# Mutating a nanobody against a DUF5329 protein

The target is a DUF5329 domain-containing protein from Gammaproteobacteria. The site is mostly helical, with a strand and loops contributing, and mixes nonpolar side chains with polar and charged ones.

Target sequence: MSRPARVIAILAALLAGTAYAVNDHAEIQHLLSTIGSSGCTFIRNGQDHPAEEAEDHLRMKYRRAGTRITTAEAFIERLASKSSWTGRPYLIRCGADAAVPSANWLTNRLDQFRTARSGT

Starting nanobody: EVQLVESGGGLVQPGGSLRLSCAASGRTSSLFAMAWFRQAPGQEREFVAGILIILRRTLYADSVRGRFTNSRDNSKNTLYLQMNSLRAEDTAVYYCAAVKYISLNEARNEKAYSYWGQGTLVTVSS

Predicted structure:
Amino acid sequence: MSRPARVIAILAALLAGTAYAVNDHAEIQHLLSTIGSSGCTFIRNGQDHPAEEAEDHLRMKYRRAGTRITTAEAFIERLASKSSWTGRPYLIRCGADAAVPSANWLTNRLDQFRTARSGT
Amino acid sequence: EVQLVESGGGLVQPGGSLRLSCAASGRTSSLFAMAWFRQAPGQEREFVAGILIILRRTLYADSVRGRFTNSRDNSKNTLYLQMNSLRAEDTAVYYCAAVKYISLNEARNEKAYSYWGQGTLVTVSS
């Protein structure tokens, strides 16, 4: 006798949950890659860092956060906006432009990514 | 480049309700935060409520928490302040403010905001 339909419903729920988690992870991966390829200077606790070092640092924080960070908004607000040690905002300086808070820069990039994905 | 227009002020009895609106126009797509401030006669301007737009984080002054609700209609670029259980102490000119670049820890600081409306008067009187 075949298994009851409940097994199928359980598998469907797992697949739906996986698709949702992949979309959130993709946004965070995009932000991390955008940081590393930006060519901008990242300022943390008054020290200048090249873009690739900033990406590596934030990837480490993201890995350490584990399942506590599931959205791009939480990634920006909780991991990428300020030093947990000093409370000082992270800043980004691109080219000759004035430095801006990293939270502002990243939210603009997130919005651009979402617009590009939804606009077809 | 960004213009803010408040509306919805008026005279209301203690315990009453009002809903304020702030319509944003111009180059609004780059706004990071919007907020309500108020100034009573003879007082300094004080933070009331704020929103970090894309982060969807709302902030409240302790004096209004639980009575006021801040919300935003993204499709209309309009910030709302629902004010319930109004008291005489809430009498003030209410100002809408907005900014493109602000550190998260400065979101309550009036000096960090770049764009301001002209204000709308709320009078709570028996």

All structures and binding outcomes here are computed predictions, not measurements. Numbering runs sequentially along each chain and follows no antibody scheme.

The nanobody's CDR1 and CDR2 lie against the target's helical stretches Glu73–Glu77 and Ala103–Arg114, while CDR3 also reaches the target loops around Pro89 and Val100. Each trial mutates the template, meaning the best design so far.

1. Isoleucine goes in place of both Tyr101 and Leu104 in CDR3. The tyrosine rests on target Val100 and Asn104, the leucine on target Glu77, Ser81 and Ala103. The predicted effect is negative. No reliable pose emerges, and the two mutations cannot be judged separately.

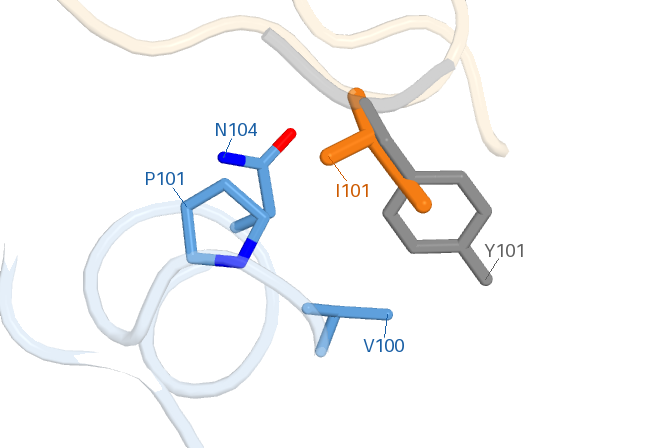
Isoleucine (orange) in place of Tyr101 (gray), overlaid on the template pose near target Val100, Pro101 and Asn104 (blue). Dashes in these pictures mark polar contacts in a single prediction; the discussion ignores those that don't recur across predictions.

2. Valine in place of Leu104 changes only the side chain lying against target Glu77, Ser81 and Ala103. This variant is expected to be a weaker binder. Its placement is uncertain, but valine, one carbon smaller, may fill the space less well.

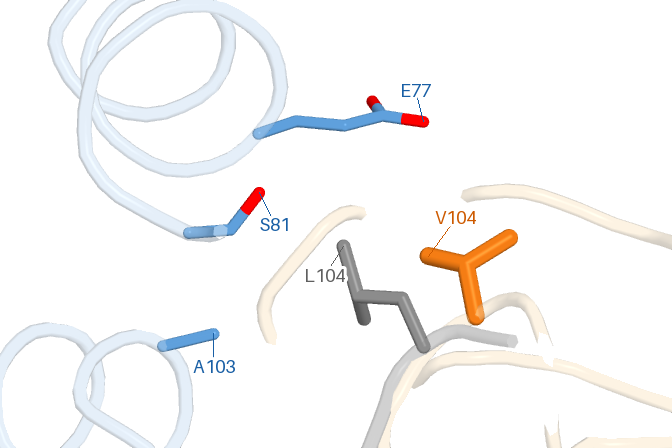
Valine in place of Leu104, overlaid near target Glu77, Ser81 and Ala103.

3. Tyrosine in place of Phe32 adds a hydroxyl to the CDR1 ring covering target Ala103, Asn104 and Thr107. Phenylalanine in place of Tyr101 removes one beside target Val100 and Asn104. The predicted effect is negative, with no dependable pose. Burying the new hydroxyl could be costly, though either mutation may be responsible.

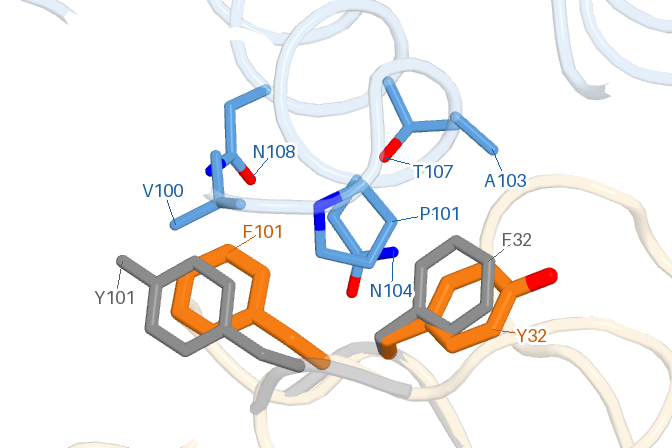
Phenylalanine in place of Tyr101 and tyrosine in place of Phe32, overlaid near target Val100, Ala103, Asn104 and Thr107.

4. Isoleucine in place of Tyr101, which meets target Val100 and Asn104, comes with phenylalanine in place of Ser103, which meets target Pro89. The result is expected to be a stronger binder and becomes the template. Binder Phe103 spreads over target Pro89, Leu91 and Pro101, and binder Ile101 also touches that last proline, while binder Leu104 loses target Ser81. An aromatic ring suits this nonpolar patch and plausibly explains the gain, although it is not tested alone.

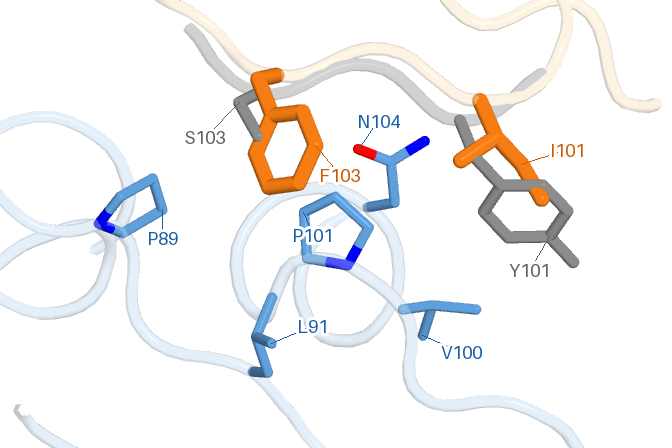
Phenylalanine in place of Ser103 and isoleucine in place of Tyr101, with target Pro89, Leu91, Val100 and Pro101.

5. Glycine goes in place of Arg56, and glutamate in place of Phe103. The CDR2 arginine forms a salt bridge with target Glu73 while lying near the like-charged target Arg114, and the ring covers target Pro89, Leu91 and Pro101. The predicted effect is strongly negative. The complex cannot be modelled with confidence, but losing an ion pair and putting charge on a nonpolar patch could both hurt.

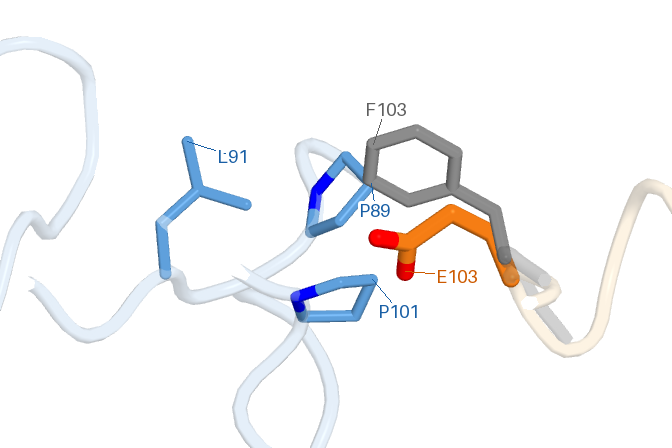
Glutamate in place of Phe103, overlaid near target Pro89, Leu91 and Pro101.

6. Isoleucine goes in place of Leu104, which now contacts target Glu77 and Ala103. The predicted effect is positive, and the mutation is carried forward. Isoleucine keeps only target Ala103, so the contacts do not explain the gain. The template now holds both mutations from trial 1, which suggests that their value depends on having phenylalanine at binder position 103.

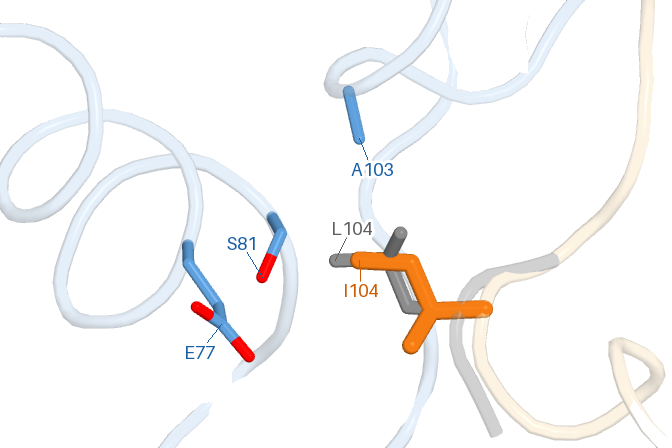
Isoleucine in place of Leu104, with target Glu77, Ser81 and Ala103.

7. Serine in place of Phe32 is paired with leucine in place of Ile101. The ring sits on target Ala103, Asn104 and Thr107, whereas the isoleucine now only grazes target Val100, Pro101 and Asn104. A much weaker binder is expected, and its pose is unresolved. Loss of the ring seems the likelier cause, given its closer packing.

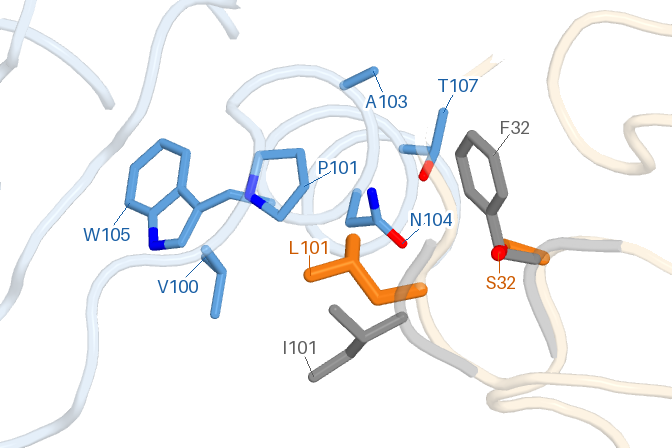
Leucine in place of Ile101 and serine in place of Phe32, overlaid near target Pro101, Ala103, Asn104 and Thr107.

8. Threonine goes in place of Ile54, a CDR2 residue lying on target Thr107 and Asp111, and asparagine in place of Ile104, which touches target Ala103. Together they have a large negative predicted effect. No trustworthy pose results. Both trade hydrocarbon for polar groups, which may give up water without finding hydrogen-bond partners.

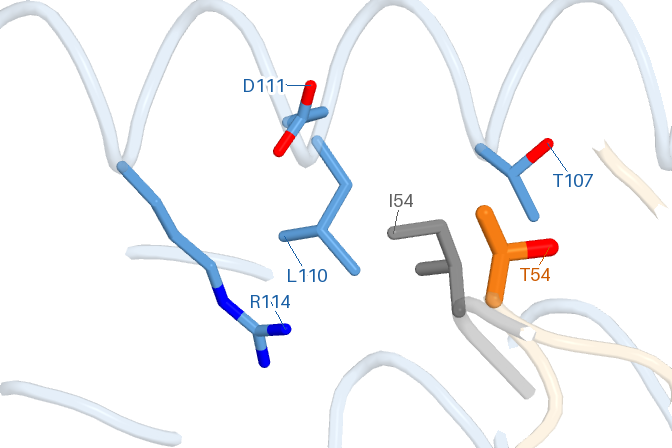
Threonine in place of Ile54, overlaid near target Thr107, Leu110, Asp111 and Arg114.

9. Phenylalanine goes in place of Leu55, which CDR2 sets among target Glu73, Ile76, Glu77 and Thr107. The variant is expected to be a far weaker binder and has no secure placement. Since both residues are hydrophobic, shape is the probable issue: a rigid ring may not fit between the helices.

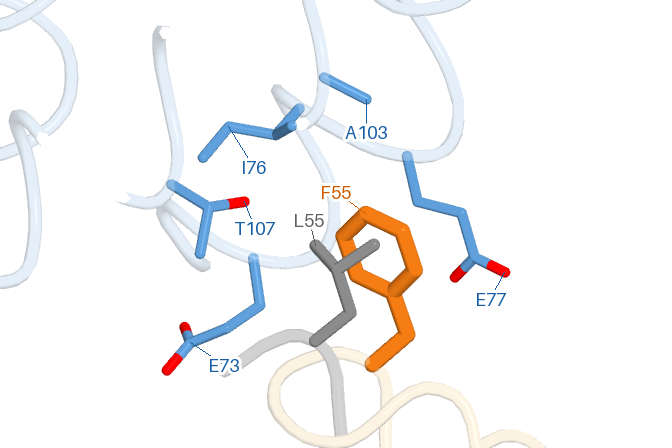
Phenylalanine in place of Leu55, with target Glu73, Ile76, Glu77 and Thr107.

10. Leucine in place of Phe32 alters just the contact with target Ala103, Asn104 and Thr107. The predicted effect is strongly negative, and the binding geometry is left uncertain. Hydrophobicity alone appears insufficient here, perhaps because this helical surface needs a broad, flat ring.

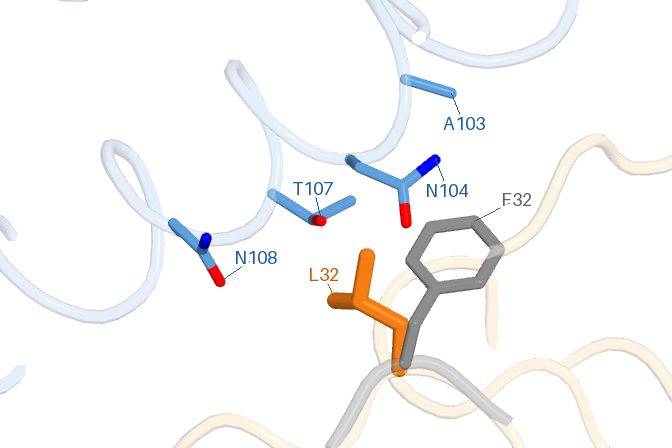
Leucine in place of Phe32, overlaid near target Ala103, Asn104 and Thr107.

11. Valine goes in place of both Ser29, which brushes target Asp111 from CDR1, and Ile54, which rests on target Thr107 and Asp111. This is expected to be a much weaker binder. Without a reliable pose, I cannot tell whether the trouble is lost packing at position 54 or a nonpolar group at the rim.

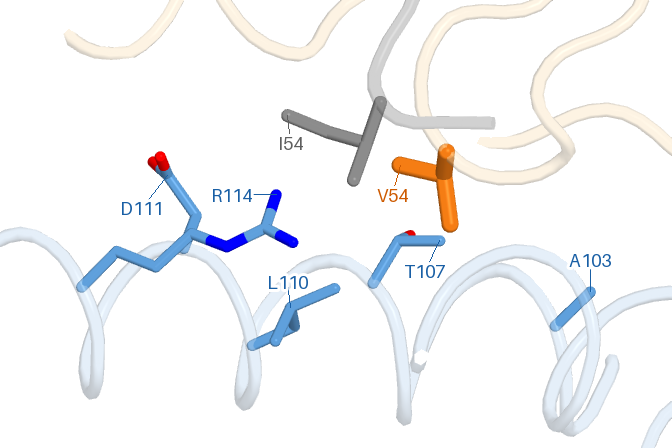
Valine in place of Ile54, overlaid near target Thr107, Leu110 and Asp111.

12. Alanine in place of Ile54 comes with glutamine in place of Arg57. The isoleucine contacts target Thr107 and Asp111, and the arginine forms a salt bridge with target Glu77. The predicted effect is sharply negative, with no convincing complex. Reduced packing and the missing charge pair may both contribute.

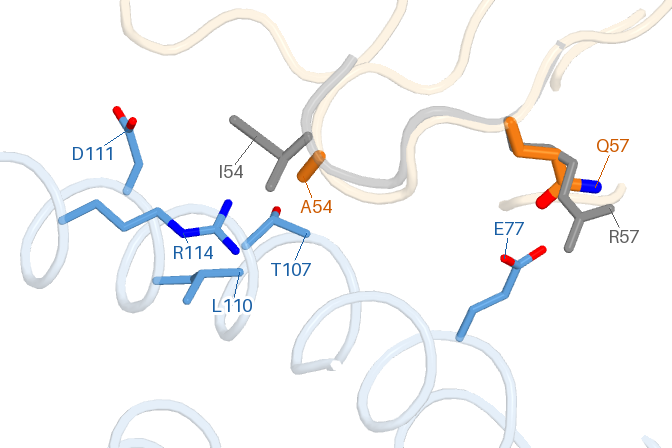
Alanine in place of Ile54 and glutamine in place of Arg57, overlaid near target Glu77, Thr107 and Asp111.

13. Glutamine goes in place of Ser29, in slight contact with target Asp111, and valine in place of Ile102, whose backbone hydrogen-bonds to target Asn104. The variant is expected to be a stronger binder, and both mutations join the template. The glutamine still only skims target Asp111, and the valine keeps the hydrogen bond, as a main-chain interaction allows. These unchanged contacts leave the gain unexplained.

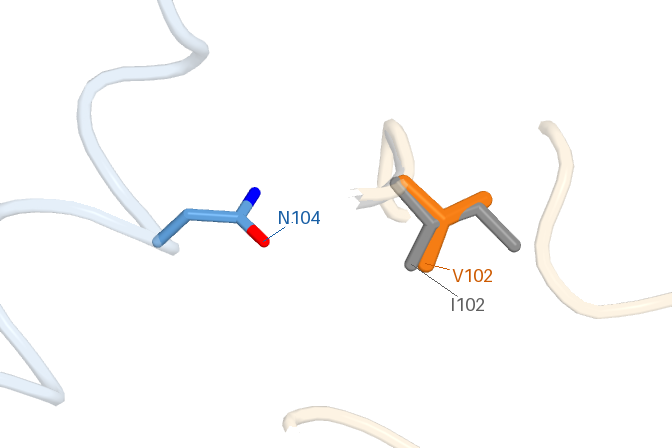
Valine in place of Ile102, with target Asn104.

14. Asparagine in place of Ser30 accompanies methionine in place of Lys100. The old residues lightly touch target Asn108 and Asn104, respectively. The predicted effect is strongly negative, and the pose is unreliable. Such marginal contacts do not account for this, so one or both residues may help shape the binder's loops.

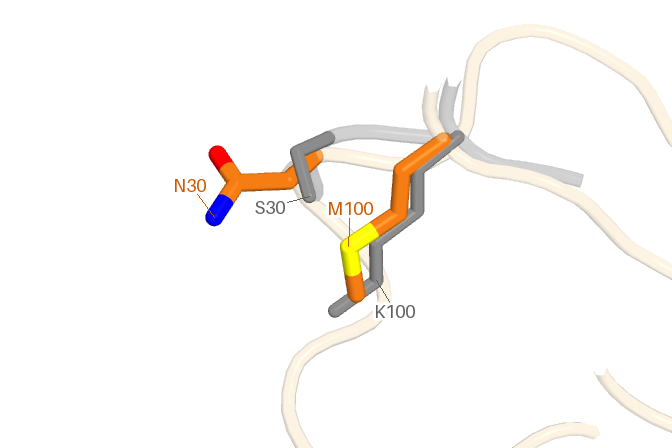
Methionine in place of Lys100 and asparagine in place of Ser30, with no target residue close enough to draw.

15. Glutamate goes in place of Ile54, which now lies against target Thr107, Leu110 and Asp111. A far weaker binder is expected, with no well-defined pose. The carboxylate would probably repel the aspartate and make a poor partner for the leucine.

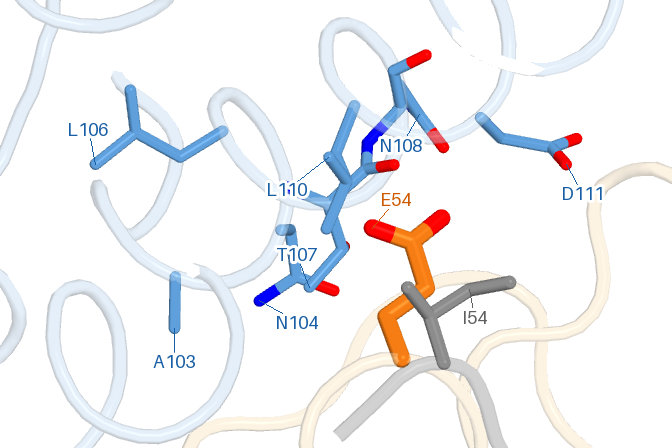
Glutamate in place of Ile54, overlaid near target Thr107, Leu110 and Asp111.

16. Aspartate goes in place of Ile101, which skims target Val100, Pro101 and Asn104, and serine in place of Val102, whose backbone bonds to target Asn104. The predicted effect is large and negative. The placement is doubtful, but charge beside nonpolar residues, or a looser CDR3 backbone, could be the cause.

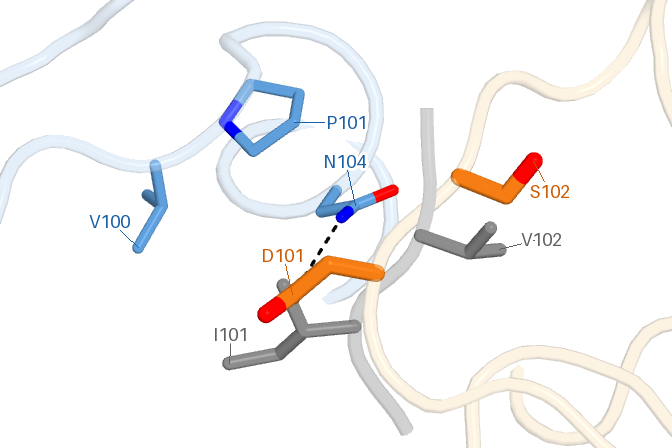
Aspartate in place of Ile101 and serine in place of Val102, with target Val100, Pro101 and Asn104.

17. Arginine goes in place of Ile54, on target Thr107, Leu110 and Asp111, and lysine in place of Leu55, on target Glu73, Ile76, Glu77 and Thr107. The pair is expected to make a much weaker binder and yields no credible pose. Despite the nearby acids, these positions seem to need fitted nonpolar side chains more than opposite charge.

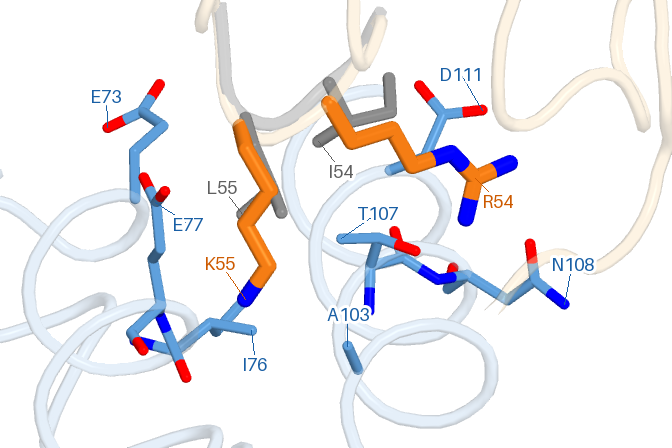
Lysine in place of Leu55 and arginine in place of Ile54, overlaid near target Glu73, Ile76, Glu77, Thr107 and Asp111.

The best design is the template from trial 13, carrying Gln29, Ile101, Val102, Phe103 and Ile104. It is expected to be a much stronger binder than the start, and its modelled interface is moderately confident.

Final nanobody: EVQLVESGGGLVQPGGSLRLSCAASGRTQSLFAMAWFRQAPGQEREFVAGILIILRRTLYADSVRGRFTNSRDNSKNTLYLQMNSLRAEDTAVYYCAAVKIVFINEARNEKAYSYWGQGTLVTVSS

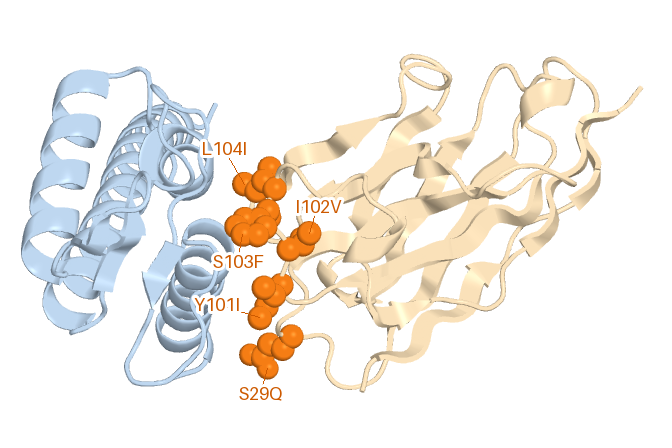
The final complex, with the target pale blue, the binder pale orange and side chains that differ from the start as orange spheres.

The predictions favor closely fitted nonpolar side chains on the target's helices. That means phenylalanine at binder position 32 over target Ala103, Asn104 and Thr107, isoleucine at 54 against target Leu110, and leucine at 55 beside target Ile76. Binder Arg56 and Arg57 add salt bridges to target Glu73 and Glu77, though neither is tested alone.

In CDR3, they favor an aromatic ring at 103 for target Pro89, Leu91 and Pro101, accompanied by isoleucines at 101 and 104 and an aliphatic residue at 102 that keeps the backbone bond to target Asn104. They disfavor charged or polar groups at the packing positions, and even hydrophobic substitutions can be costly, as with leucine at 32 or phenylalanine at 55. Binder Ser30 and Lys100 are also best left alone, however slight their contacts look.